A minibinder against single-stranded DNA-binding protein

The starting design was a helical minibinder of 75 residues that laid its first helix across the strands of its target, a single-stranded DNA-binding protein from the Terrabacteria group. All structures were computed, and the effect of each replacement was inferred from those predictions rather than measured.

Target sequence: MNKAILVGRLTRDPELRTTASGVSVCSFTIAVNRRFRNAEGNYDADFISCVAWRQQAEFMAKYFAKGRMVGVVGSIQTRNYDNKDGQKVYVTEVAVDEVHFVDSKSSSNDSFQTPVSNDAPAPAMPSFDSNDGFMPMPAADDDLPF

Starting binder sequence: GPADMLSDPAVYELYYFDIYAEDHGLDPVPVVQRIVALLVAGDRDAAADALIDFYRRNGLNEDDADRLLRAIRAQ

The predicted pose of the binder on its target:
């Protein structure tokens, strides 16, 4: 059983690329805060590399930006190889199966309730605190092949 | 596209091969396009040979090809 379920913030704007085989891919990193404060009263972050494919990649590039909260469901993939200098490189990434919008408590009184007073419900939300539109965005469901 | 006919494991391993080849200063596009065409044609042995030949011609560690070779042969 290999399943990763992560909620965190994008460290950079996601960049859509096309592989040599012609498939859409989006490689991105999320900052996931640890549950407990450190000795200085701050939350340490874990930086988790993720890769999304096909429809999920296009969804990431279209609807997410640096600092945006994102929910990721996938599997942990590990590999290693020799680089050009003969050094072994170890890679650990989450292969993304699902991407979810994550509502922030500071931006809404109620999670994904239908907004009665719209603060600009737009799919292009640059951060969780501003331009916060609650447009329900099905995770991978709309990206199914049929 | 032709890659639409490939399994997800094959697509995943071909992407990591892109990164690997680029990390070695090599262009993955010609050999990946050839591998995809051979897999679509159902010639897994020729696709595997094309990958092995790429590693050998460029002096690469063939152990690094193992995951993609398995994905090719399982296609």

Binder V11, Y12 and Y15 gathered around target W53, while binder D4 and D8 formed salt bridges with target R54, and binder E13 with target R79. The second helix covered the target loop at A20 and S21. Binder Y20, H24, N61, D64 and R67 met the target stretch from T78 to K84. This design was the first baseline, and any variant that improved on the baseline took its place.

In round 1, Y12L+D23Y underperformed the baseline in silico by a wide margin. Binder L12 still lay against target W53 and also reached Q77, while binder Y23 rested on target Y81, which the aspartate had only grazed. Binder Y15, however, lost contact with target W53, suggesting a disturbed aromatic cluster.

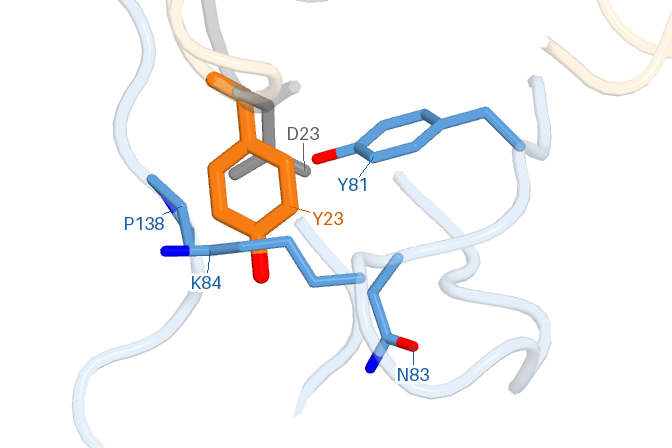
D23Y is shown near target Y81, N83 and K84, with the old side chain gray, the new one orange and target residues blue. Each close-up shows one of several predicted models, with close polar atoms joined by dashes; the text goes by what most predictions agree on, which may be fewer bonds.

Round 2 tried D23Q+R67W, which was expected to be a much weaker binder. Binder R67 had lain along target R79 and hydrogen-bonded to the backbone of T78. Tryptophan may have been unable to do both, but the variant had no reliable placement to confirm this.

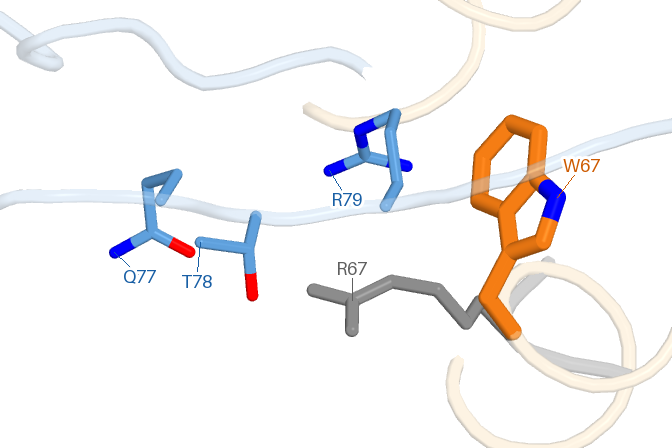
R67W is shown with target Q77, T78 and R79, the variant overlaid on the earlier pose.

In round 3, V11M+R44P outperformed the baseline in silico and was carried forward. The longer methionine kept valine's contacts with target V23 and W53 and extended to R54. Binder L14 gained contact with target S21 and binder A3 shifted from S21 to G22, although binder D8 lost its salt bridge. Position 44, in the third helix, had no lasting target contact before or after, but its contribution could not be separated from methionine's.

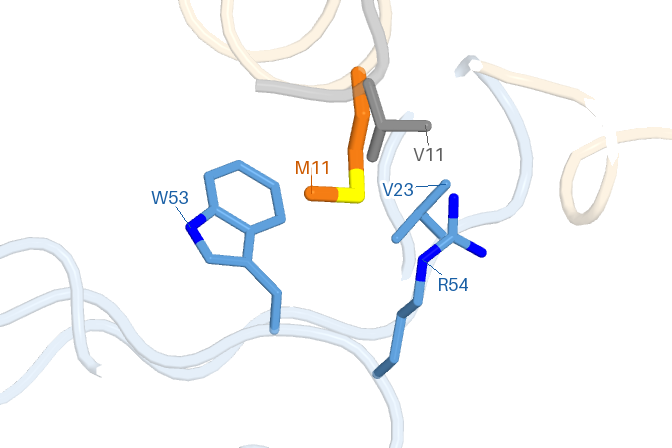
V11M is shown beside target V23, W53 and R54.

Round 4 introduced Y16R+V29T, which was expected to be a stronger binder and became the baseline. Binder Y16 had hydrogen-bonded to target E93. Arginine formed a salt bridge there, touched target V91 and stayed against R79 despite their shared charge. Binder Y12 also gained contacts with target Q77 and R79 and a hydrogen bond to E93. This richer network plausibly outweighed the reduced contact between binder position 29 and target A20.

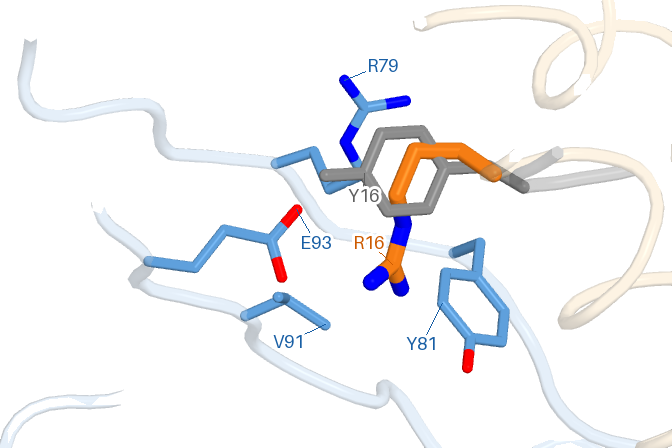
Y16R is shown among target R79, Y81, V91 and E93.

In round 5, M11V+R57E greatly underperformed in silico. The pair removed the methionine that reached target R54 and reversed a charge in the third helix, at a position without steady target contact. No dependable complex emerged, and since valine had served at position 11 earlier, the contacts did not explain so large a loss.

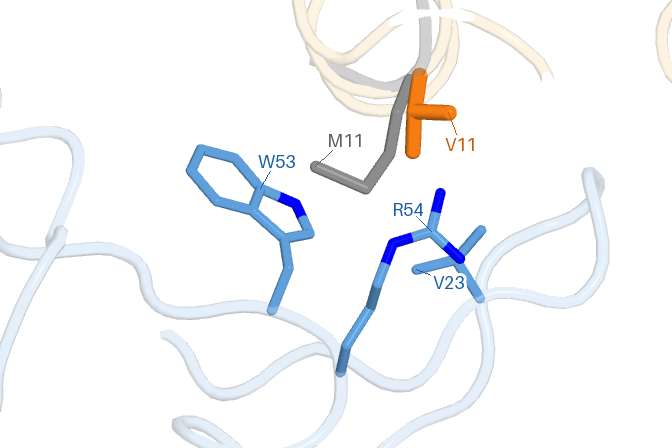
M11V is shown with target V23, W53 and R54, the variant overlaid on the earlier pose.

Round 6, Y20W+H24Y, gave what was expected to be a far weaker binder. Binder Y20 had rested on target Y81, while binder H24 hydrogen-bonded to the backbone of target D82 and touched N83 and K84. The larger rings may have fitted this stretch poorly, though their placement was uncertain.

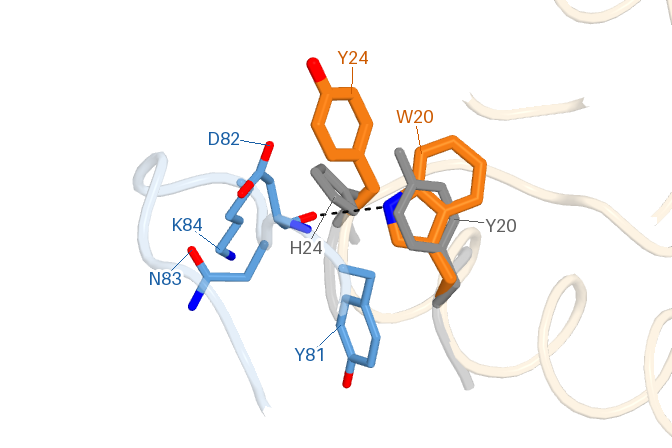
Y20W and H24Y are shown with target Y81, D82, N83 and K84.

In round 7, P9R+M11V outperformed the baseline in silico, and both replacements were kept. Valine held target V23 and W53 but gave up R54. Binder Y12 gained target V51, while binder A3 and L14 loosened from target G22 and S21. Position 9 made no steady contact either way, though replacing proline may have benefited the first helix. The contrast with round 5 showed that the result of a pair containing M11V depended on its other replacement.

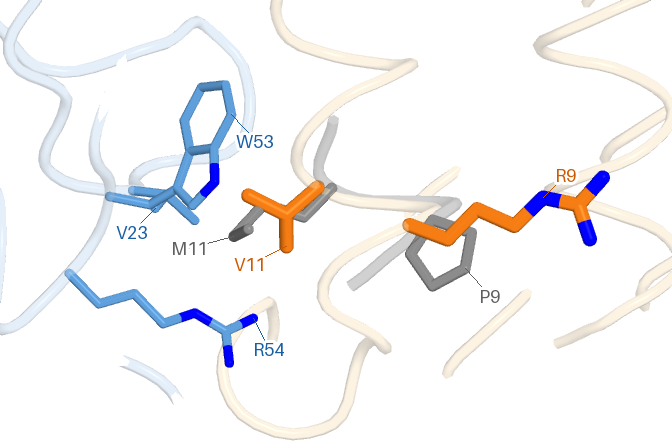
P9R and M11V are shown with target V23, W53 and R54.

Round 8 tested E13Y+D23G, which underperformed heavily in silico and could not be placed with confidence. It removed both the carboxylate paired with target R79 and the aspartate that by then hydrogen-bonded to target Y81. Glycine may also have destabilized the helix.

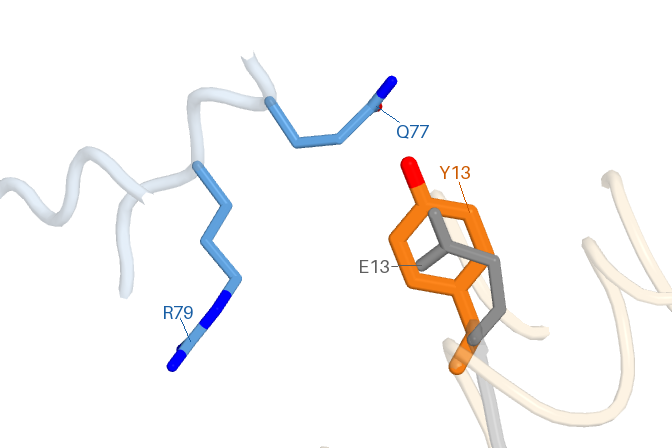
E13Y is shown near target Q77 and R79.

The round 9 variant, E13K+V36H, was expected to be a much weaker binder. Lysine put a positive charge where glutamate had paired with target R79, and histidine added bulk where valine had met target S21. Repulsion and crowding were both plausible, but the binding arrangement remained unresolved.

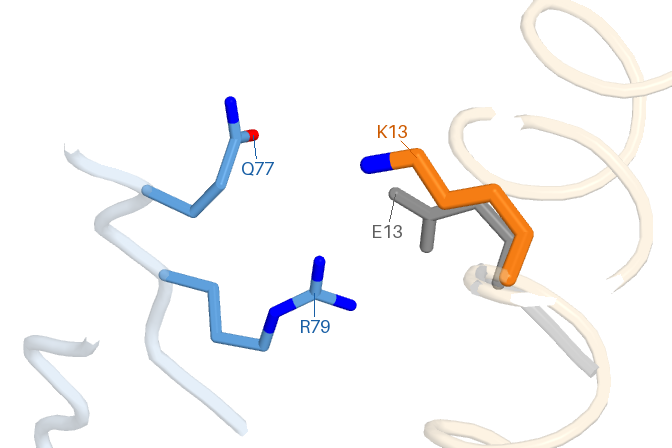
E13K is shown with target Q77 and R79, the variant overlaid on the earlier pose.

In round 10, R16E+R67D markedly underperformed in silico. Both binder arginines had sat near the positive target R79. Binder E16 did form a salt bridge with it, but now faced a like charge in target E93, the former partner of R16. Binder D67 lost arginine's hydrogen bonds to target Q77 and the T78 backbone, and binder Y12 lost packing against target V51, R79 and E93. Relieving repulsion near R79 apparently cost more than it returned.

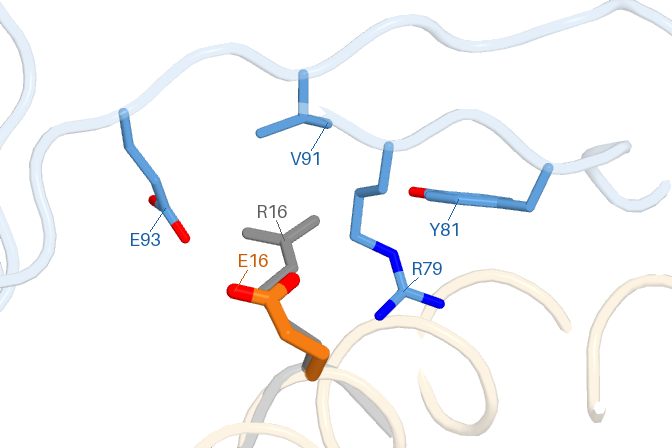
R16E is shown among target R79, Y81, V91 and E93.

Round 11 combined Y15L+H24K and was expected to yield a far weaker binder. Binder Y15 had spanned target T19, V25, V51 and W53, a surface that leucine probably could not cover. Lysine replaced the histidine bonded to the target D82 backbone. No trustworthy pose resulted, and either change could have been responsible.

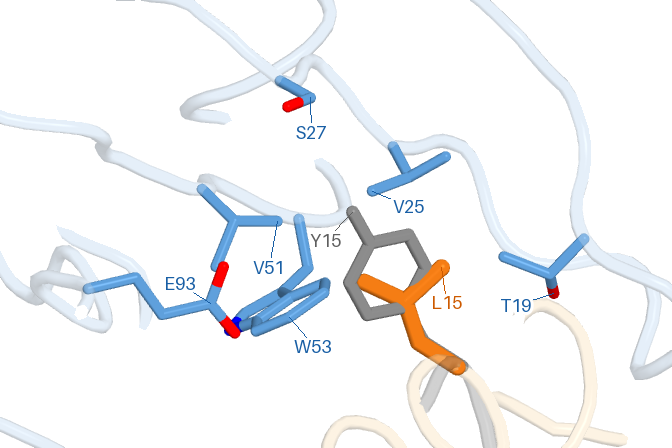
Y15L is shown with target T19, V25, V51 and W53, the variant overlaid on the earlier pose.

In round 12, E13V+L14V underperformed severely in silico, with no well-defined complex. Binder L14 had only brushed target S21, but binder E13 had supplied a salt bridge to target R79. Losing that charge was a likely cause, and adjacent valines, which favor helices poorly, may have added to it.

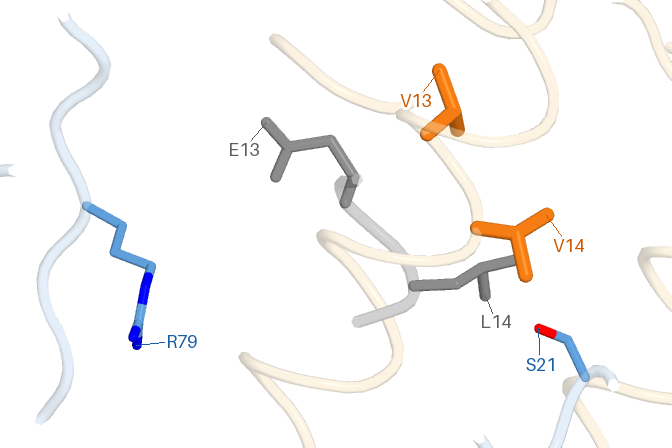
E13V and L14V are shown with target S21 and R79.

Round 13 brought A3I+Y15W, expected to be a much weaker binder. Binder A3 had made a backbone hydrogen bond with target R54, and binder Y15 had filled the patch beside target W53. The new pose was uncertain, but together with round 11 the result suggested that this patch suited tyrosine's particular size and shape.

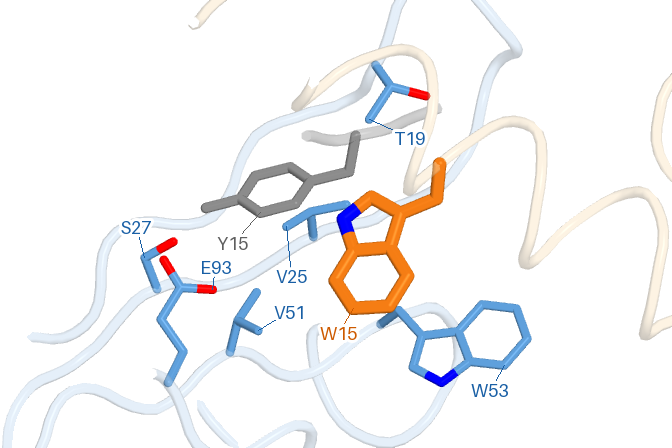
Y15W is shown against target T19, V25, V51 and W53.

In round 14, V32L+N61Y strongly underperformed in silico. Binder L32 kept target A20 but lost S21, and binder Y61 did not replace asparagine's hydrogen bond to target D82. Some packing appeared elsewhere, including binder T29 on target A20, but binder Y15 and D18 lost their packing on target T19 and A20, respectively. The larger leucine may have shifted the fit around this loop.

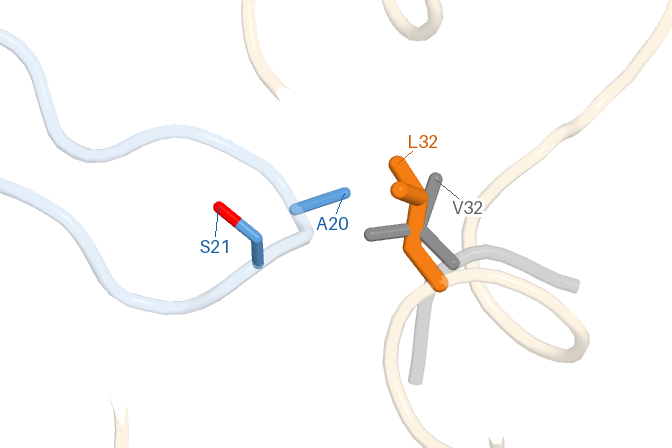
V32L is shown beside target A20 and S21.

The pair in round 15, R16W+R67D, was expected to make a far weaker binder. Tryptophan lay against target R79, V91 and E93 but could not supply the salt bridge to E93. Binder D67 paired with target R79, in place of arginine's hydrogen bonds. Binder Y15 gained a hydrogen bond to target S27, whereas binder Y12 lost its own to target E93 along with its V51 and R79 contacts. As in round 10, the network around target E93 appeared to suffer.

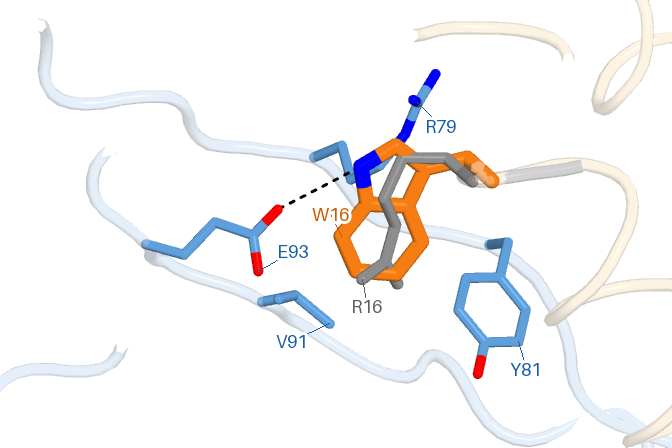
R16W is shown among target R79, Y81, V91 and E93.

In round 16, D4W+D64L underperformed the baseline in silico by a large margin. Binder D4 had by then only skimmed target R54, and tryptophan found no steady partner. Binder L64 stayed against target Y81 and removed a like charge near D82, but forfeited the hydrogen bond to that residue's backbone. Binder R67 also lost its bond to target Q77. These polar contacts seemed to matter more than the relief of repulsion.

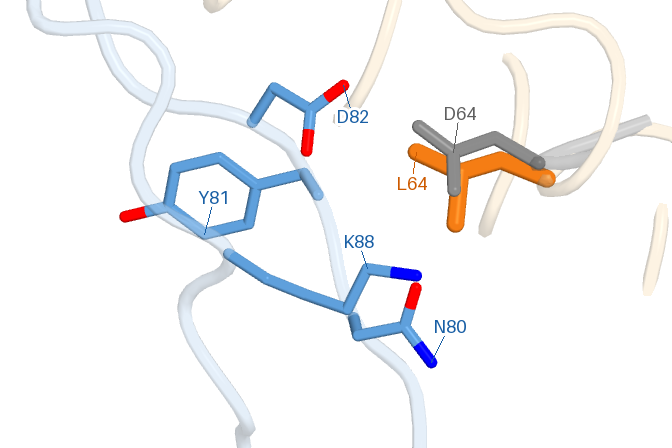
D64L is shown with target N80, Y81, D82 and K88, the old binder overlaid on the new pose.

The best design was the round 7 baseline, which carried P9R+Y16R+V29T+R44P relative to the start, with position 11 back at valine. It had a confidently predicted interface and was expected to be a much stronger binder than the starting design.

Final binder sequence: GPADMLSDRAVYELYRFDIYAEDHGLDPTPVVQRIVALLVAGDPDAAADALIDFYRRNGLNEDDADRLLRAIRAQ

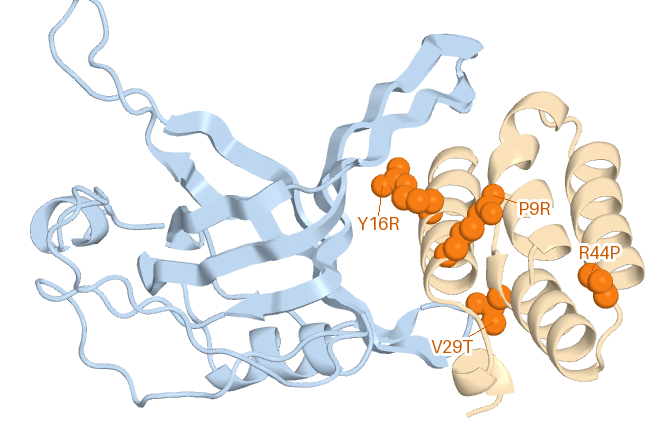
The final complex is shown with the target pale blue, the binder pale orange and side chains that differ from the start as orange spheres.

Against this target, the predictions favored a helix with valine or methionine at position 11 and tyrosines at 12 and 15, covering the hydrophobic surface around target W53. Beside it they favored complementary charges, with binder E13 facing target R79 and binder R16 facing target E93. At the edges, the preferred design kept compact V32 and V36 against target S21, aromatic Y20 on target Y81, and hydrogen bonds from binder D23, H24, N61, D64 and R67 to the target stretch from Q77 to D82. Because replacements came in pairs, these preferences remained inferences. The predictions argued against removing the acid at 13, resizing the ring at 15, or giving up hydrogen bonds for added bulk or for relief of a nearby like charge.